The target is Integrator complex subunit 4 from Panpulmonata.

Target sequence: MAAKLKKRALAEFSYVVTEEPPQPVKKLRLIHQATPPVISLNLSSSNSPQETIFLLCKLEESMPIDKEGAEGIYNELVEHLIGERDSIVRCKIISLFARLALVPGFNTQLLADDLLNRLNSETSHKVLSQMLVSAKTVSQMFSPSSPYIQRFMRAAFKNVSNSDHQVRKSCLQLIGCLASCEQQRKDTPASPDWPVSIQEVLTRYISDEDPRVRCSAFEAMACII

Starting minibinder: MATRKKIRELNEIIRQFAREASDAATPELRREIQFLLNQAKELAKSGSKKSTKEFRRILRKLFKALAKVYKRELDDDDDDDRFRRRRRR

Here is the predicted structure of the unmutated complex.
């Protein structure tokens, strides 16, 4: 169960989507290796994207945190997003959502609803790609029978034909993860709401112009078989 | 039965692309892909439930091997330069 206690070199295992059940276990190595003071800096005091990024990085270094801290941080991040136009800042905040989803007791349904809503209106390819990456982590916190699995699948299908290769890649990685989850269900739903099968969607992208997309498509195909 | 049909469809799909992907593969990976293609061909002829499980296993390995072809292309880019600036892959 504590197989995730070690921080692994990303280069060796960055391709492995965690297939383990979403048991929110804090990463103990972050606490022991970097024990900076817990930072609860008010983001509203920031005067520039660079200062905001600095505060967000300090916040990330202070993780993991307890449920109450995570709720407070989430509220501050959501509030800051309302007016934030800088895509790098927005990407960082969206990546922190995934970290918050792993906090034991955090309201993951609230976060999932927020992400799903944001996926409908995001115009930056970089931020959209990060939202899909974070969605993969968040989706792992739900049981295979949860309606959120289907909702994330629909969001992935809506975005998989994007002109940007990073968005297509992130969608395919999410689809593979969700498809694996669906196969673990005990009760097969009558049929999904989307017009094409997962296999049909993935088949379109094994010949994609971008090798990263082709790689992700084949990896996703391996998940559904 | 539906699972067998789906697996057969996936086998036809992968065979269409395996030749192209093999051309980009290292010799070792190409040999692995060819070995798996041969096993899948023999398993496609059988209809037993035992052979269907093995067919699925072989196809899963085949898709993973093909993913490695394109993953290696990305690693070659990283070795020369942090990120390829202008070239498409």
């Amino acid at each position: 169960m504590a197989a995730k206690l070690k921080k692994r070199a990303l280069a060796e295992f960055s391709y492995v989507v965690t297939e383990e059940p979403p048991q929110p276990v804090k990463k103990l190595r972050l606490i022991h290796q970097a024990t900076p003071p817990v930072i609860s800096l008010n983001l509203s005091s920031s005067n520039s994207p660079q200062e905001t990024i600095f505060l967000l990085c300090k916040l990330e270094e202070s993780m993991p945190i307890d449920k109450e801290g995570a709720e407070g941080i989430y509220n501050e991040l959501v509030e800051h997003l309302i007016g934030e136009r800088d895509s790098i800042v927005r990407c960082k905040i969206i990546s922190l959502f995934a970290r918050l989803a792993l906090v034991p007791g955090f309201n993951t349904q609230l976060l999932a609803d927020d992400l799903l809503n944001r996926l409908n209106s995001e115009t930056s390819h970089k931020v959209l790609s990060q939202m899909l990456v974070s969605a993969k982590t968040v989706s792992q916190m739900f049981s295979p029978s949860s309606p959120y699995i289907q909702r994330f699948m629909r969001a992935a299908f809506k975005n998989v034909s994007n002109s940007d290769h990073q968005v297509r890649k992130s969608c395919l990685q999410l689809i593979g993860c969700l498809a694996s989850c669906e196969q673990q269900r005990k009760d097969t739903p009558a049929s999904p709401d989307w017009p094409v099968s997962i296999q049909e969607v993935l088949t379109r992208y094994i010949s994609d112009e971008d090798p990263r997309v082709r790689c992700s498509a084949f990896e996703a195909m391996a998940c559904i078989i | 039965m539906a699972t067998r049909k789906k697996i057969r469809e996936l086998n036809e799909i992968i065979r269409q692309f395996a030749r192209e992907a093999s051309d980009a593969a290292t010799p070792e990976l190409r040999r692995e892909i060819q070995f798996l293609l041969n096993q899948a061909k023999e398993l496609a002829k059988s209809g037993s439930k035992k052979s269907t499980k093995e067919f699925r296993r072989i196809l899963r390995k085949l898709f993973k091997a093909l993913a490695k072809v394109y993953k290696r292309e990305l690693d070659d880019d990283d070795d020369d330069d942090r990120f390829r600036r202008r070239r498409r892959r």

All structures and binding effects described here are computed, and none has been measured.

## Mutant 1

Variant Lys6Asn/Arg89Gln is predicted to be affinity-lowering. Binder residue 6, in helix 1, lies against target Gln199 as either Lys or Asn, while residue 89 in the tail has no lasting contact. The binder shifts: its Ile13 and Phe17 gain target Ile206 and Phe218, respectively, but its Tyr70 loses target Pro211. Both changes remove a positive charge, and their effects cannot be separated. The starting design remains the parent.

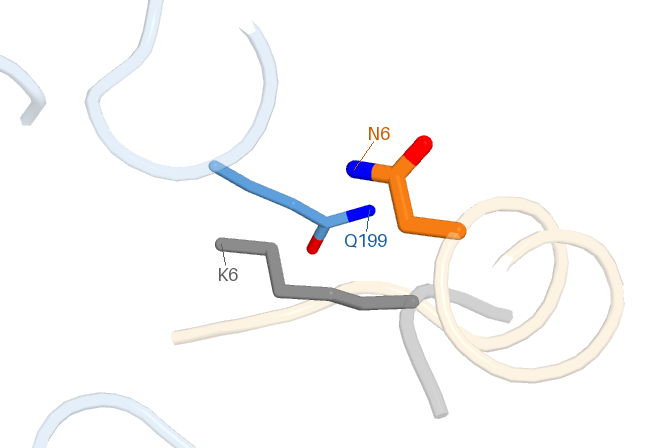
Lys6Asn beside target Gln199, with the old side chain in gray, the new one in orange and target residues in blue. In every panel, a dashed line is a polar contact in that particular model; the text goes by what most predictions agree on, which may be fewer bonds.

## Mutant 2

For Ala21His/Arg60Lys/Phe63Leu, the computed binding verdict is favorable. In binder helix 1, His21 reaches target Phe218, which Ala21 did not. In helix 3, Leu63 gives up Phe218 but keeps target Met221, Ala222 and Ile225. Lys60 still rests on Ala222 and Ile225, without the arginine's hydrogen bond to the Ile225 backbone. The pose moves, and binder Glu73 loses its salt bridge to target Arg214.

Histidine may take over the covering of Phe218 while leucine fits the neighboring nonpolar surface, though no single change can be credited. This mutant becomes the parent.

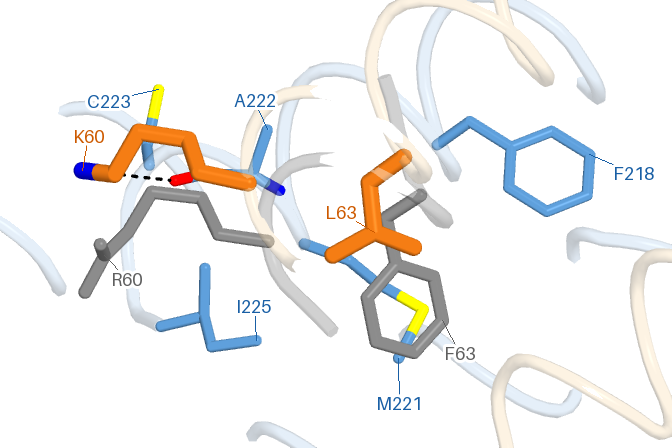
Phe63Leu and Arg60Lys with target Phe218, Met221, Ala222, Cys223 and Ile225.

## Mutant 3

In the model, Phe17Tyr/Asp80Glu/Asp81Ala leaves binding about as it was. Binder Phe17 sits against target Thr203, Ile206, Phe218 and Met221. Tyrosine hydrogen-bonds to Thr203 and keeps the rest, while binder Tyr70 loses Phe218. Binder positions 80 and 81 stay clear of the target. The site seems to accept either ring, and the parent is kept.

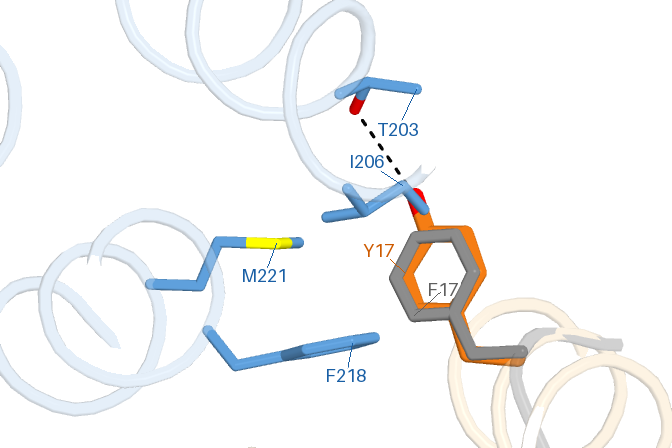
Phe17Tyr with target Thr203, Ile206, Phe218 and Met221.

## Mutant 4

Against the target, Lys61Arg/Glu73Val/Arg88Ala is expected to make a worse binder. Binder residues 61 and 88 make no stable contact before or after. In helix 4, Glu73 touched target Pro211, whereas Val73 meets target Arg212, and binder Tyr70 comes off target Cys215. An acid plausibly suits this arginine-bearing patch better than valine, but that change is not isolated. The parent stays.

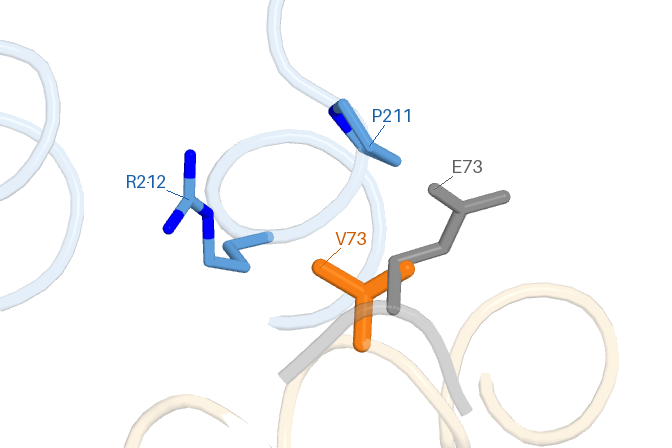
Glu73Val with target Pro211 and Arg212.

## Mutant 5

With Leu10His/Ala67Ile/Asp79Glu in the binder, predicted binding goes down sharply. In the parent, Leu10 contacts target Gln199 and Ile225, Ala67 lies against target Glu219, and Asp79 is off the interface. The mutant cannot be placed reliably, so its contacts are unknown. A polar ring near Ile225 or a branched side chain in alanine's small space could be responsible. None of these changes is kept.

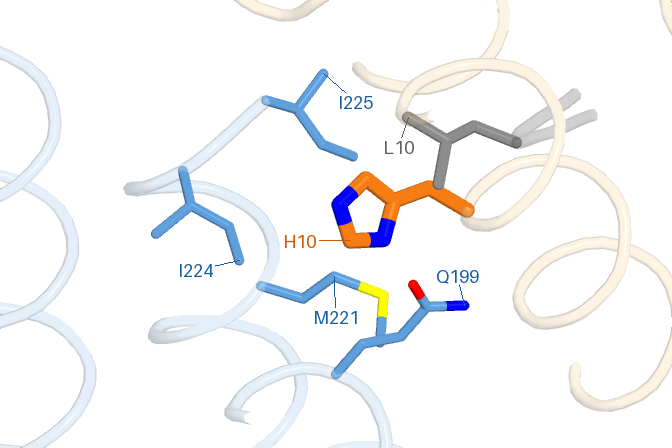
Leu10His with target Gln199, Met221, Ile224 and Ile225.

## Mutant 6

Variant Asp81Ala, modelled against the target, shows essentially no change in affinity. Neither side chain at this binder loop position engages the target, so the charge appears dispensable. The parent is unchanged.

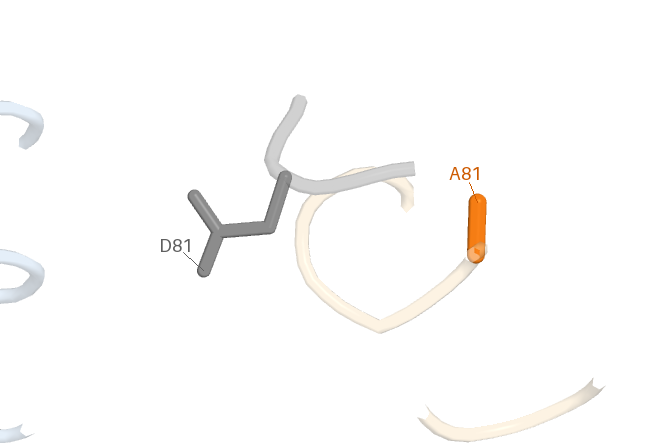
Asp81Ala, with the old binder laid onto the new pose and no target residue near enough to draw.

## Mutant 7

Variant Lys6Gln/Ala67Ile is predicted to be strongly affinity-lowering. Binder Lys6 only grazed target Gln199, whereas Gln6 packs against it and forms a hydrogen bond. Binder Ile67 adds target Phe218 to the Glu219 contact that alanine made. However, the pose shifts: binder Leu59 loses target Ile225, and binder Lys60 and Lys64 lose target Ala222.

Extra bulk at 67 may pry helix 3 away, which would also fit mutant 5, although the change at 6 could contribute. The parent stays.

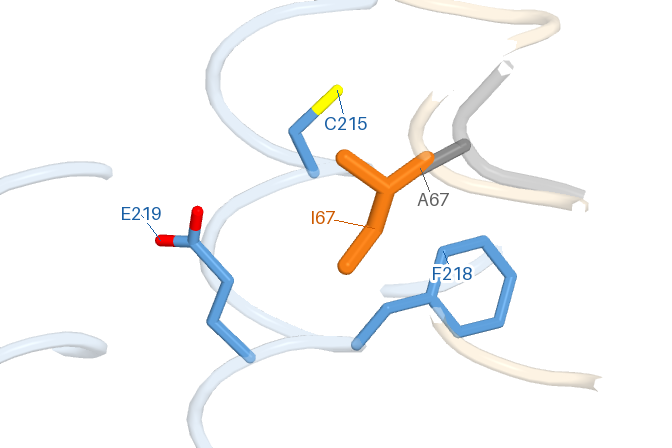
Ala67Ile with target Cys215, Phe218 and Glu219, the old binder laid onto the new pose.

## Mutant 8

For Leu59Tyr/Leu63Phe/Asp81Ser, the computed verdict is very unfavorable. The parent's Leu59 contacts target Ile225, its Leu63 covers target Met221, Ala222 and Ile225, and its Asp81 makes no contact. No trustworthy complex emerges for the mutant. Since the starting design accommodated Phe63, suspicion falls on Tyr59, or on crowding between two rings a helical turn apart. The parent is retained.

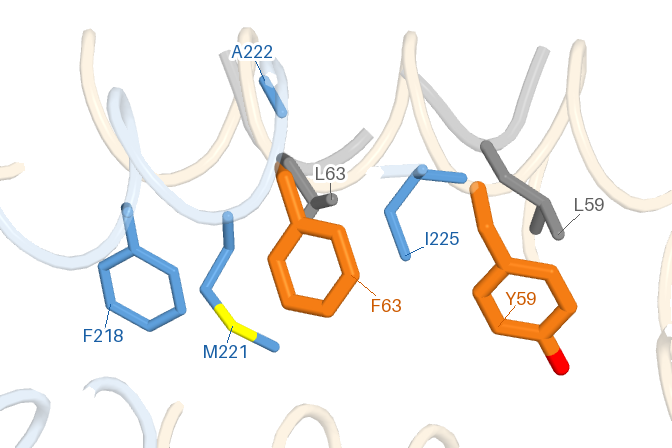
Leu63Phe and Leu59Tyr with target Phe218, Met221, Ala222 and Ile225.

## Mutant 9

In the model, Ile13Tyr/Leu66Met/Ala67Leu greatly reduces binding. Before the changes, binder Ile13 brushes target Gln199, Leu66 rests on target Phe218, and Ala67 on target Glu219. Afterward, the binder's placement is uncertain. Enlarging residue 67 again accompanies a large drop, suggesting limited room, though Tyr13 and Met66 may share the blame. The parent stays.

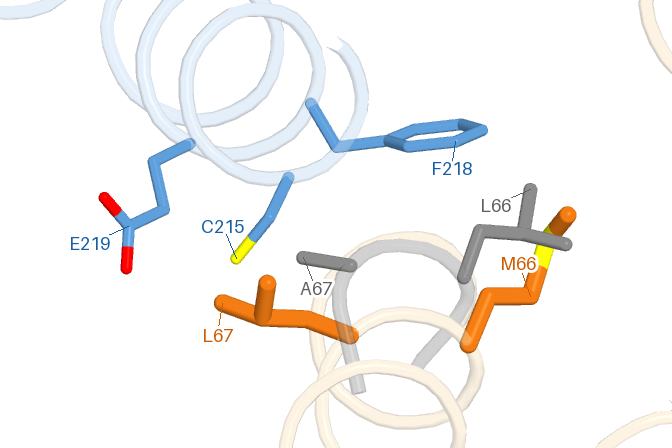
Ala67Leu and Leu66Met with target Cys215, Phe218 and Glu219.

## Mutant 10

Leu59Lys is expected to make a far worse binder. This change alone replaces the binder leucine lying against target Ile225, and no dependable pose remains. A charged side chain probably cannot stand in for that hydrophobic packing. Together with mutant 8, this suggests that position 59 prefers a moderately sized aliphatic residue. The parent keeps Leu59.

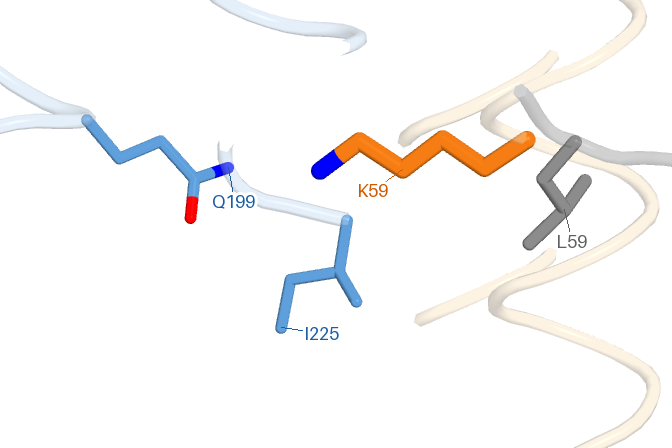
Leu59Lys with target Gln199 and Ile225.

## Mutant 11

With Lys6Glu/Asp81Ala, predicted binding goes down. Binder Glu6 loses lysine's faint touch on target Gln199, and binder residue 81 remains out of contact. Asp81Ala was neutral alone, which points to Lys6Glu. So marginal a contact explains little, but every mutant that drops the positive charge at 6 fares worse, hinting at an electrostatic role. The parent is kept.

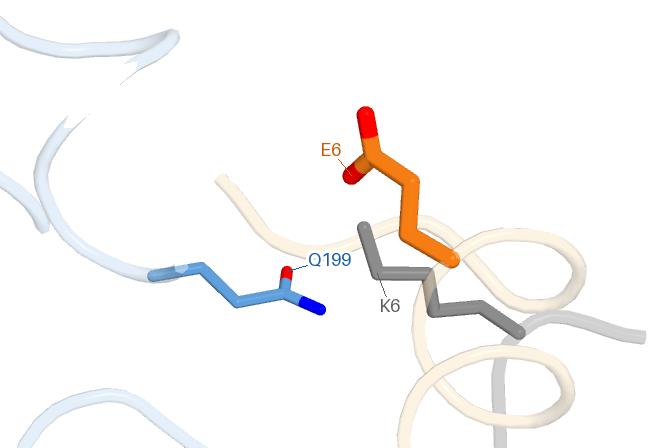
Lys6Glu beside target Gln199.

## Mutant 12

Variant Leu63Ala shows about the same computed affinity as the parent. Binder Ala63 keeps target Ala222 but no longer reaches Met221 or Ile225, and binder Arg56 also loses Ile225. As the pose adjusts, binder Ile14 gains target Met221, Ala67 gains target Cys215, and Leu74 gains target Pro211. This repacking may offset the smaller side chain. The parent keeps Leu63.

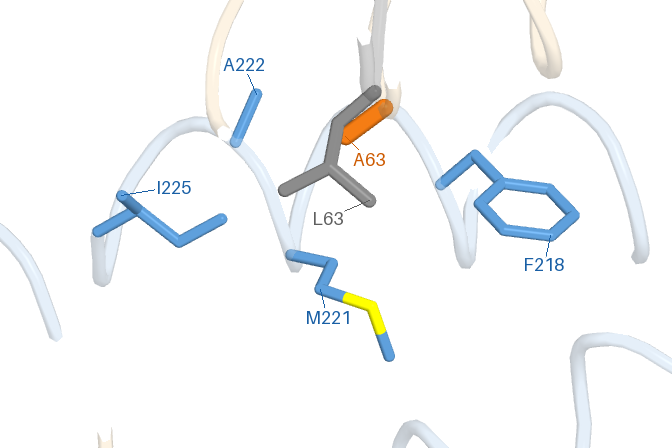
Leu63Ala with target Phe218, Met221, Ala222 and Ile225.

## Mutant 13

Variant Met1His is predicted to be affinity-enhancing. The binder's first residue has no persistent target contact as either methionine or histidine. The pose shifts, but the contacts do not explain the gain. This mutant becomes the parent.

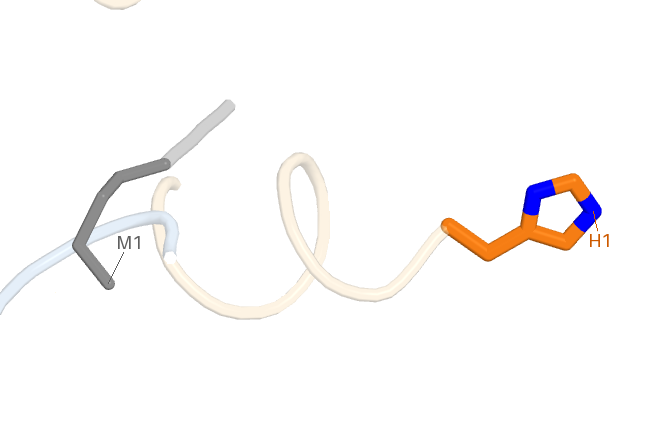
Met1His, with the old binder laid onto the new pose and no target residue within drawing range.

## Mutant 14

For Lys60Arg/Leu63Lys, the modelled binding verdict is strongly unfavorable. The parent's Lys60 hydrogen-bonds to the backbone of target Ala222 and lies against Ala222 and Ile225, while its Leu63 covers those residues and target Met221. The mutant has no reliable docking position. Arg60 was tolerated in the starting design, so the likelier cause is the charge of Lys63 on a nonpolar patch that accepts Phe, Leu or Ala. The parent stays.

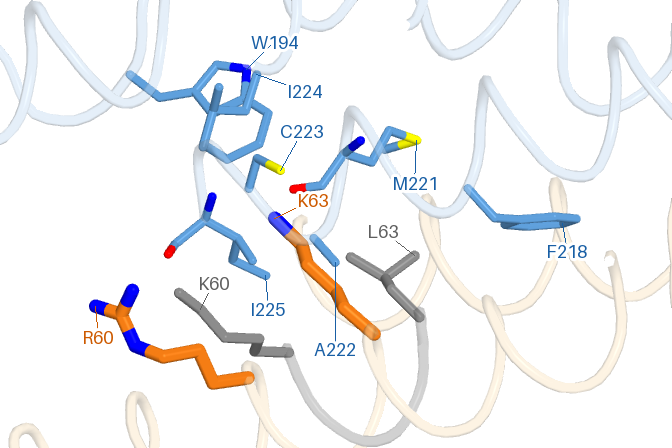
Leu63Lys and Lys60Arg, laid onto the earlier design's pose, with target residues including Phe218, Met221, Ala222 and Ile225.

## Mutant 15

In the model, Leu10Ala/Leu74Ala boosts binding. Binder Leu10 packed against target Ile225, which Ala10 only skims. Binder Leu74 contacted target Arg212 and Cys215, and Ala74 reaches neither. The pose shifts, and binder His21 loses a hydrogen bond to the backbone of target Ile206. Lost contacts do not account for a gain, though smaller side chains might let helix 3 settle more comfortably. Both changes are carried forward.

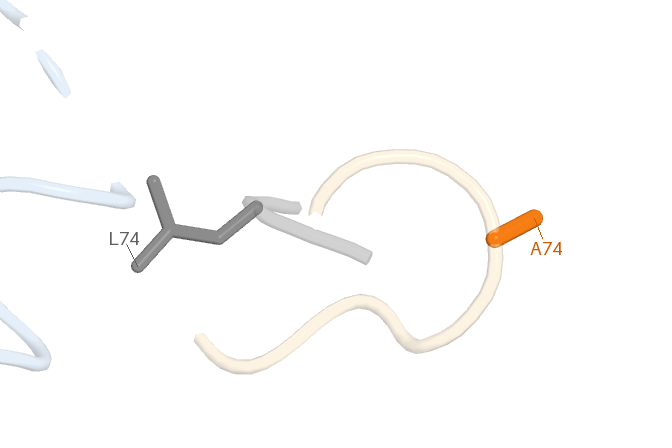
Leu74Ala, with the old binder laid onto the new pose and no target residue close enough to show.

## What the target wants

The best design is mutant 15, which carries Met1His/Leu10Ala/Ala21His/Arg60Lys/Phe63Leu/Leu74Ala. Its interface is confidently modelled, and it is predicted to bind far better than the start.

Final sequence: HATRKKIREANEIIRQFAREHSDAATPELRREIQFLLNQAKELAKSGSKKSTKEFRRILKKLLKALAKVYKREADDDDDDDRFRRRRRR

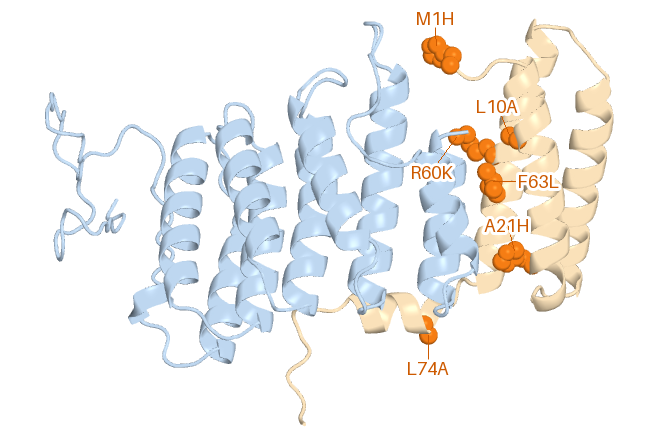
The final complex, with the target pale blue, the binder pale orange and side chains that differ from the start as orange spheres.

The predictions favor a binder whose helix 3 lies closely along the target from Pro211 to Ile225. Binder Leu59 and Leu63 supply nonpolar packing at the Ile225 end, flanked by the long side chains of Arg56, Lys60 and Lys64, with Lys60 hydrogen-bonding to the target Ala222 backbone. Binder Phe17, His21, Leu66, Ala67 and Tyr70 surround target Phe218, and tyrosine appears acceptable at 17. Binder Lys71 forms a salt bridge with target Glu219, and binder Phe83 touches target Lys92.

On the binder, the predictions also favor keeping Lys6 and probably Glu73, with alanine at 10 and 74 as a pair. They argue against lysine at 59 and, from combined changes only, against lysine at 63, tyrosine at 59 and larger residues at 67. Added contacts are not enough if helix 3 is displaced in making them.